Client: The target is a nuclear transport factor 2 family protein from Bacteroidota: MKKFSFIISILFVSISSNAQSDASTIRDIETVCNYYLIGGTNGDSIMYSKAFAPDGQMRFVRNDTLFNVSLKDFMARMKNSGIKQNRTTKIENIQVFGTAATAKLTIEYPTFFYHDIMGLLKTKDGWKIVSKIFYREDKTK

The starting nanobody, numbered sequentially, is: DVQLQASGGGSVQAGGSLRLSCVASQNILGFPEMGWYRQVPGSQRERVALIDNFLPDYAGSVEGRFTISRDNAKNSIYLQMNNLKPEDSAVYYCRADGDGIYWGQGTQVTVSS

In silico complex, binder last:
């Protein structure tokens, strides 16, 4: 039954060139986001590093000041601890325009959330996060 | 269960420096966030500095003067306080966020003019 796909693959070549590319692209971007999310949850710095282009940038605002940290330096803060974090994660939305994409990620801890907005580009090594902006939301007591 | 031991307070003249230490009874890599709060009598505890998986976050009144850091091997966080001012005088508390909120005992910082 699963191997009826050869005939479906011929029909699929007409339709799936578009649909397979879009669905495959979304799956690839989800895989990259999950390197960050699952790597972070499991204290796995090797997996975590697969998500990012090292020359990309993390940016955020604190006390009305805009900060800029390279993704290389951000990754270096993650230790390969193997300690599982008490958190849940979700990929909320992915938008794709050719070789550019955005992804909205939510990380929930018991006492706060991180809300990440990621910019991704398709590089010669696959999709990579090149921009991370975020907001930390306290859970009101 | 989780114990946080804060130390390093004391008295200094304005412009001086102090370094606070907070030692945890558990591996601090298991805390998504740790930090320092301070309290003057009659006020609520206020956030001074936080450290998480991203970057330190500082209250505006201490930014550029205070530096929070972690030493994972010693299960510790530190607060380096430079160019201290009389308004920095307070009891300083270490806090860790894990499966709940944990507080250390306070350490007194007194800055004289």
């Amino acid at each position: 039954m699963k191997k009826f796909s050869f005939i479906i693959s011929i029909l699929f070549v007409s339709i799936s060139s578009n649909a397979q590319s879009d669905a495959s692209t979304i799956r690839d971007i989800e895989t990259v986001c999950n390197y960050y999310l699952i790597g972070g949850t499991n204290g796995d710095s090797i997996m975590y590093s697969k998500a990012f282009a090292p020359d990309g940038q993390m940016r955020f605002v604190r006390n009305d000041t805009l900060f800029n940290v390279s993704l290389k330096d951000f990754m270096a803060r993650m230790k390969n601890s193997g300690i599982k974090q008490n958190r849940t994660t979700k990929i909320e939305n992915i938008q794709v325009f050719g070789t550019a994409a955005t992804a909205k990620l939510t990380i929930e801890y018991p006492t706060f959330f991180y809300h990440d907005i990621m910019g991704l580009l398709k590089t010669k090594d696959g999709w990579k996060i090149v921009s991370k902006i975020f907001y930390r939301e306290d859970k009101t007591k | 269960d989780v114990q946080l031991q804060a130390s390093g307070g004391g008295s200094v003249q304005a412009g001086g420096s102090l370094r606070l230490s907070c030692v945890a009874s558990q591996n601090i890599l298991g805390f998504p966030e740790m930090g320092w709060y301070r309290q003057v009598p009659g006020s609520q505890r206020e956030r001074v500095a936080l450290i998480d998986n991203f970057l330190p976050d500082y209250a505006g009144s201490v930014e550029g003067r205070f530096t929070i850091s972690r030493d994972n091997a010693k299960n510790s966080i530190y607060l380096q306080m430079n160019n201290l001012k009389p308004e920095d005088s307070a009891v300083y508390y270490c806090r860790a966020d894990g499966d709940g909120i944990y507080w250390g005992q306070g350490t007194q910082v007194t800055v004289s003019s």

Consultant: All structures and binding effects here are a model's predictions, presumably reasonable but not measured.

Client: What does L29->W + D57->Y do to the nanobody?

Consultant: In CDR1, L29 touches target K79, S81, I83 and Q85; in CDR2, D57 forms a salt bridge with target R62. Predicted affinity is about unchanged, so the start remains the current lead. W29 shifts to target M78 and S81, and Y57 still rests on R62. A new bridge from binder R47 to target D138 may offset the lost one.

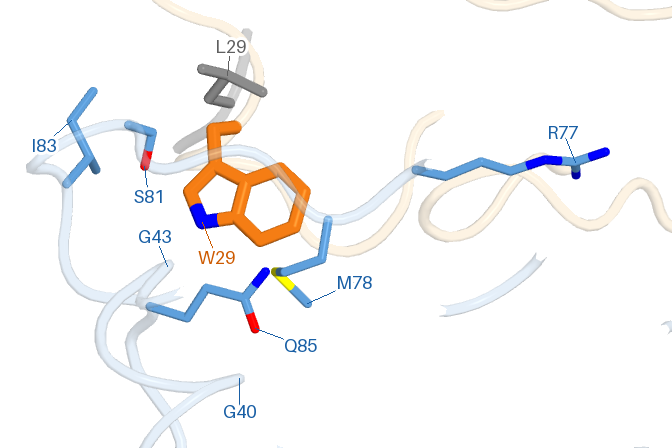
L29->W near target M78, S81 and I83, with the old side chain gray, the new one orange and target residues blue. Dashes in these pictures mark polar contacts in a single prediction; the discussion ignores those that don't recur across predictions.

Client: And P32->W + F54->D?

Consultant: P32 lies against target Y109 and F112, and F54 against target M58, F74, Y114, K132 and F134. This mutant is a poorer predicted binder. It has no reliable pose, though burying a charge among mostly hydrophobic residues is plausibly costly.

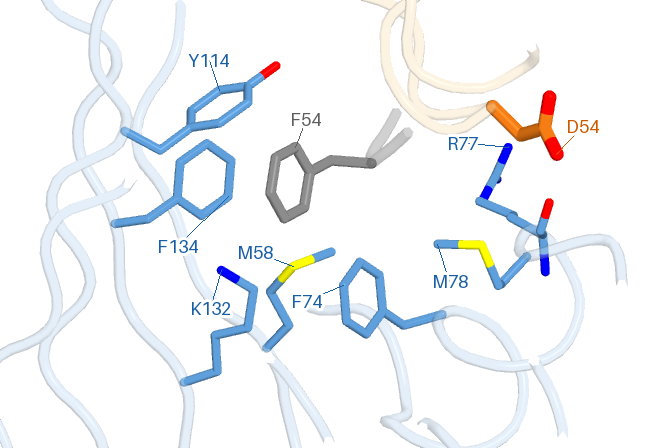
F54->D, laid onto the earlier design's pose, near target M58, F74 and F134.

Client: What about E33->D + D99->L?

Consultant: E33 touches target F112 and pairs with R136, while D99 in CDR3 grazes target N86 and P110. By the model, binding is less likely. The placement is uncertain, so I can only guess that aspartate is too short for R136.

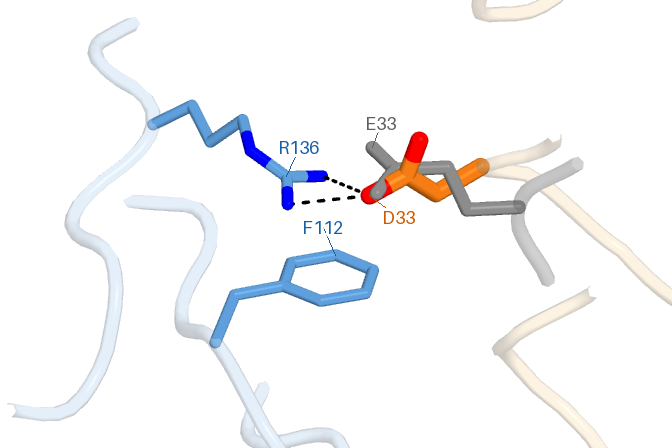
E33->D beside target F112 and R136.

Client: How does L55->F + D97->E fare?

Consultant: L55 sits against target F60, V69 and R77, and D97 hydrogen-bonds to target T111. Predicted affinity rises sharply, making this the current lead. F55 keeps the same neighbours, perhaps filling the space better. The longer E97 adds a bond to T111's backbone and packing on target P110 and F112, and binder R47 pairs with target D138. Either mutation could be responsible.

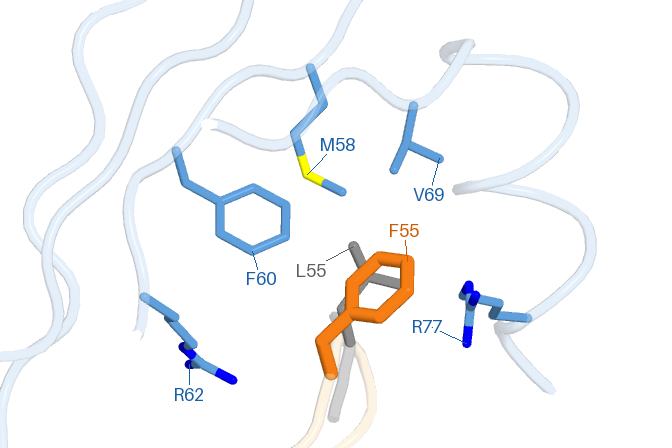
L55->F among target F60, V69 and R77.

Client: What happens with F55->H + D99->N?

Consultant: F55 occupies that patch, and D99 has a backbone hydrogen bond with target N86. Predicted binding holds about level, and the current lead stays. H55 touches target F60 and F67, and N99 meets target I83. Another ring seems tolerable at 55, though new backbone bonds elsewhere may compensate.

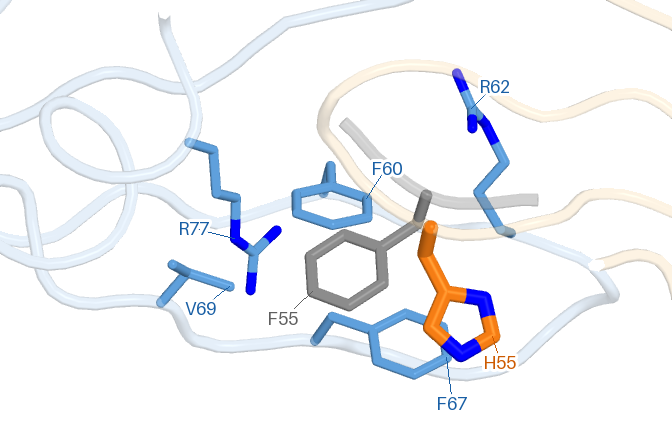
F55->H near target F60, F67 and V69.

Client: And D57->S + E97->S?

Consultant: D57 leans on target R62; E97 bonds to target T111 and lies along P110 and F112. The mutant is predicted to bind much more weakly. S57 still touches R62, but S97 retains only a hydrogen bond to T111. Lost reach probably hurts, as may removing negative charge near target arginines.

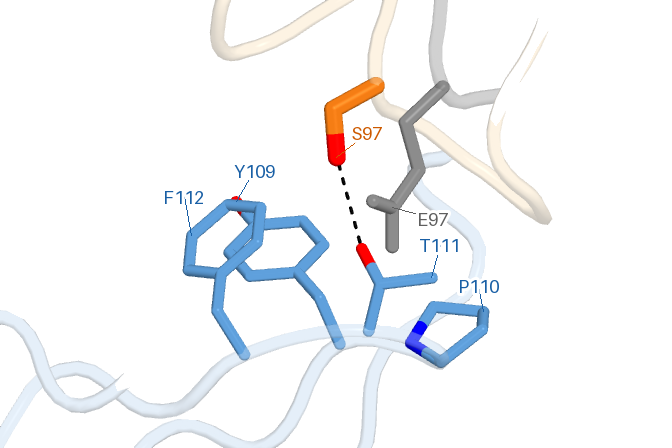
E97->S beside target P110, T111 and F112.

Client: What of N53->I + D57->P?

Consultant: N53 contacts target M78, and D57 target R62. This is a far poorer predicted binder. There is no dependable pose to explain it, although proline could distort CDR2.

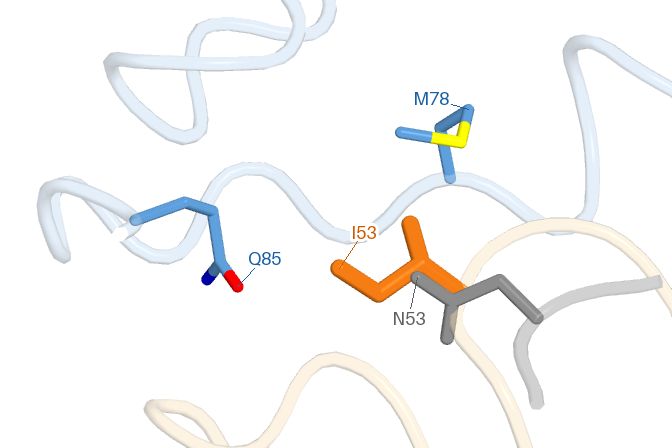
N53->I near target M78 and Q85.

Client: How about P32->W + E33->M?

Consultant: P32 touches target Q85 and Y109, and E33 pairs with target R136. Predicted affinity falls. W32 spreads onto target N86, P110 and F112, but M33 keeps only F112. Binder D57 picks up R136, while binder D52 loses its bridge to target R62. The extra packing apparently cannot pay for the disturbed charge pairs.

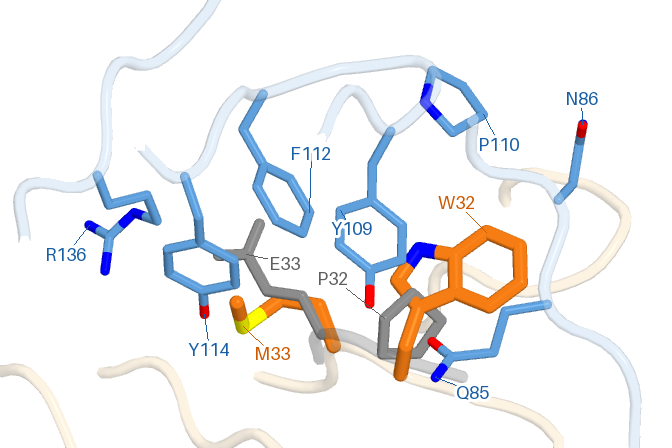
P32->W + E33->M near target Y109, F112 and R136.

Client: And F54->L + G98->T?

Consultant: F54 rests on target F74 and bonds through its backbone to R77; G98 skims target N86 and P110. The model finds binding much less likely. L54 touches target M58, F74 and F134, and T98 only brushes N86. These contacts don't explain the drop; the aromatic ring or glycine's flexibility may matter.

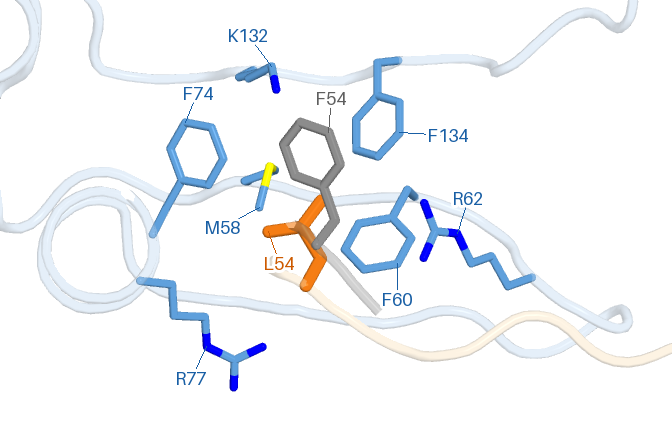
F54->L among target M58, F74 and F134.

Client: What does D57->G + E97->Y give?

Consultant: D57 contacts target R62, and E97 grips target T111. Predicted binding is far weaker. No trustworthy pose emerges, but the same acids are removed as with the serines, suggesting that at least one matters.

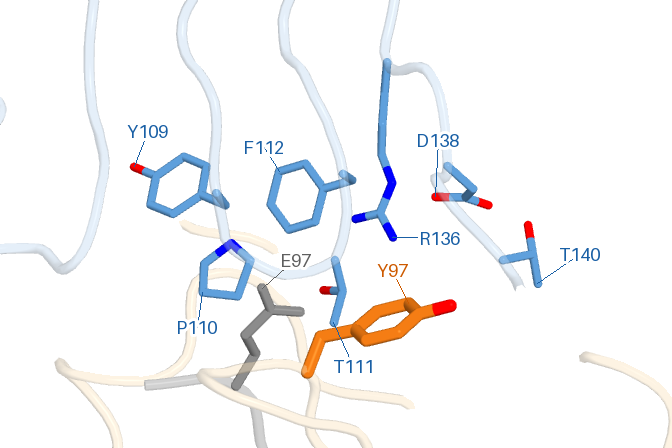
E97->Y near target P110, T111 and F112.

Client: And D52->W + F54->L?

Consultant: D52 pairs with target R62 and hydrogen-bonds to Y114, while F54 touches target F74. The result is a poorer predicted binder. W52 takes over target M58, F74, Y114 and F134, leaving L54 against R77, and binder F55 loses its backbone bond to R62. Hydrophobic bulk seems an inadequate substitute for those polar links.

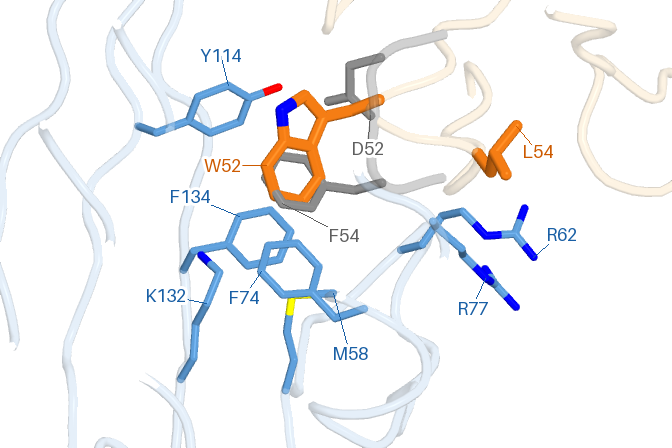
D52->W + F54->L near target R62, F74 and Y114.

Client: What about R95->H + D99->Q?

Consultant: In CDR3, R95 hydrogen-bonds to target T111, and D99 has its backbone bond with target N86. This mutant is predicted to bind more tightly and becomes the current lead. H95 makes no lasting contact, but Q99 lies on target I83, and binder G30 and G98 gain backbone bonds to target Q85 and N86. The loops may simply sit better.

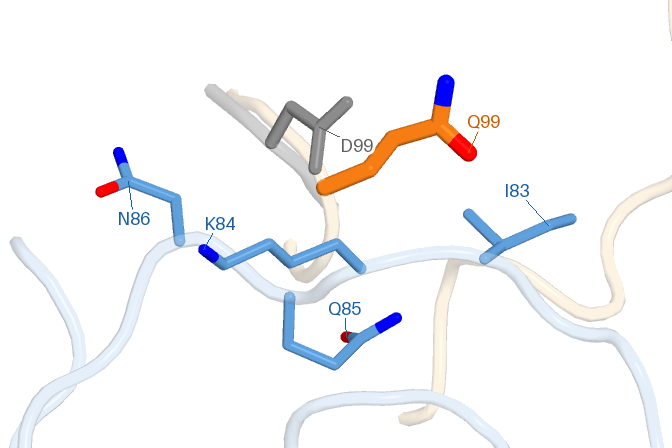
D99->Q near target I83 and N86, with the old binder laid onto the new pose.

Client: How does P56->R + D57->E do?

Consultant: P56 lightly touches target R62 and N63, and D57 rests on R62. Predicted affinity drops steeply. R56 finds no stable partner, E57 hardly reaches the target, and the bonds from binder D52 to target Y114 and binder F55 to target R62 disappear. CDR2 probably loses its shape, despite retaining the acid.

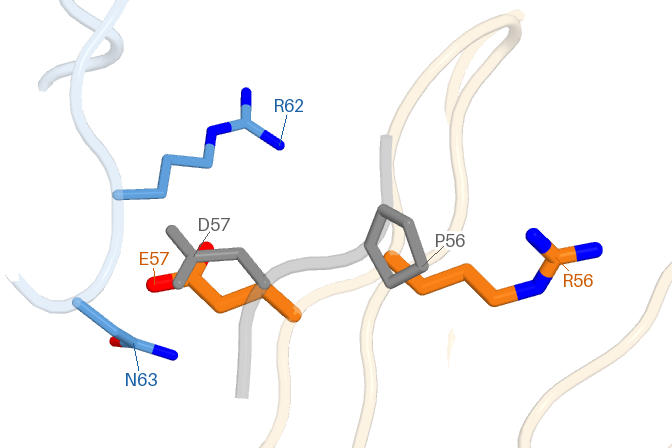
P56->R + D57->E beside target R62 and N63.

Client: And E33->Q + G98->K?

Consultant: E33 pairs with target R136, and G98 bonds backbone to backbone with target N86. This one is far less likely to bind, by the model. Q33 keeps a hydrogen bond to R136 without the charge pairing, and K98 merely grazes target I83 and N86. Either loss could account for it.

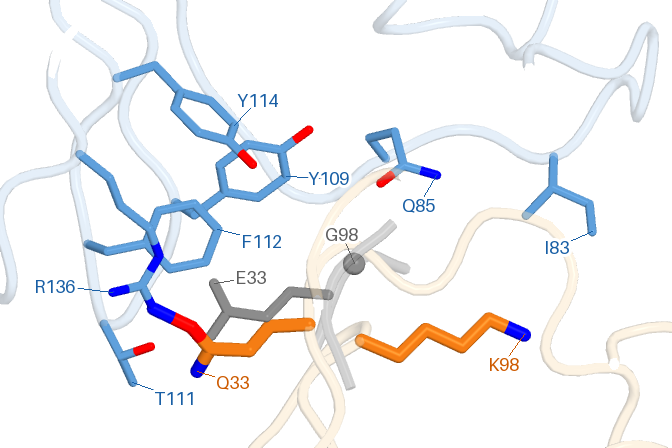
E33->Q + G98->K near target I83, F112 and R136.

Client: What happens with G30->A + P32->Y?

Consultant: G30's backbone bonds to target Q85, and P32 touches target Q85 and Y109. Binding is predicted to weaken. A30 keeps its bond, while Y32 trades Q85 for target F112 and Y114, and binder N53 leaves target M78. As with tryptophan, a large ring at 32 may unsettle the fit.

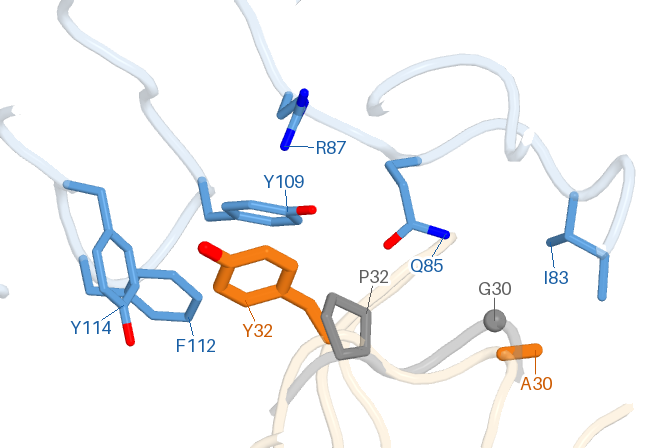
G30->A + P32->Y near target Q85, Y109 and F112.

Client: And L29->D + H95->K?

Consultant: L29 lies against target K79 and S81, and H95 has no steady partner. This is a better predicted binder and becomes the current lead. D29 touches K79, where its charge may be welcome although no salt bridge appears, and K95 restores a hydrogen bond to target T111. Either could help.

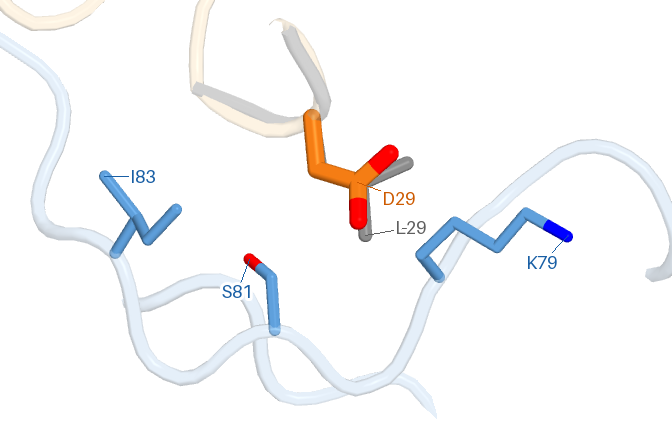
L29->D near target K79, S81 and I83.

Client: Which design is best overall?

Consultant: That last one, carrying L29->D + L55->F + R95->K + D97->E + D99->Q. It is predicted to bind far more tightly than the start, with a confidently modelled interface: DVQLQASGGGSVQAGGSLRLSCVASQNIDGFPEMGWYRQVPGSQRERVALIDNFFPDYAGSVEGRFTISRDNAKNSIYLQMNNLKPEDSAVYYCKAEGQGIYWGQGTQVTVSS

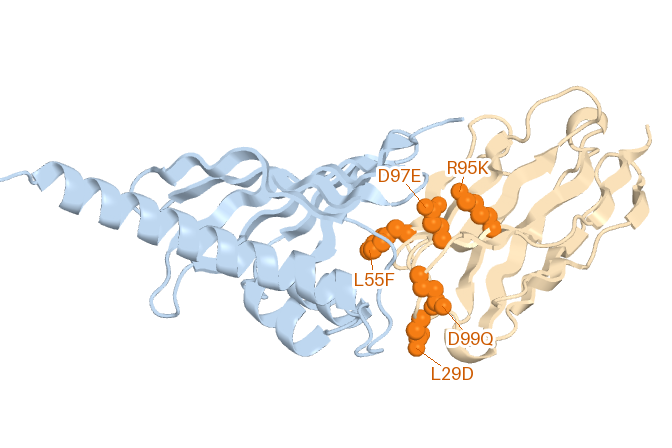
The final complex, with the target pale blue, the binder pale orange and the changed side chains as orange spheres.

Client: So what does this target want from a binder?

Consultant: The mutations come in pairs, so single positions are inferences. The predictions favor acids facing the target's arginines: binder E33 at R136, and D52 and D57 at R62, although tyrosine at 57 appears tolerable in the starting design. They favor binder F54 by target R77 and a ring at 55 against target F60, with phenylalanine also reaching M58 and V69.

In CDR3, they favor glutamate at 97, long enough to bond to target T111 and pack on F112, with lysine at 95 and glutamine at 99, the latter against target I83. Binder G30 and G98 supply backbone bonds to target Q85 and N86, and D29 suits target K79.

They disfavor large aromatics at 32 or 52, shortening or neutralizing E33, replacing F54, E97 or G98, and disturbing the P56 and D57 stretch. Extra hydrophobic contact does not appear to repay lost charge pairs and backbone bonds.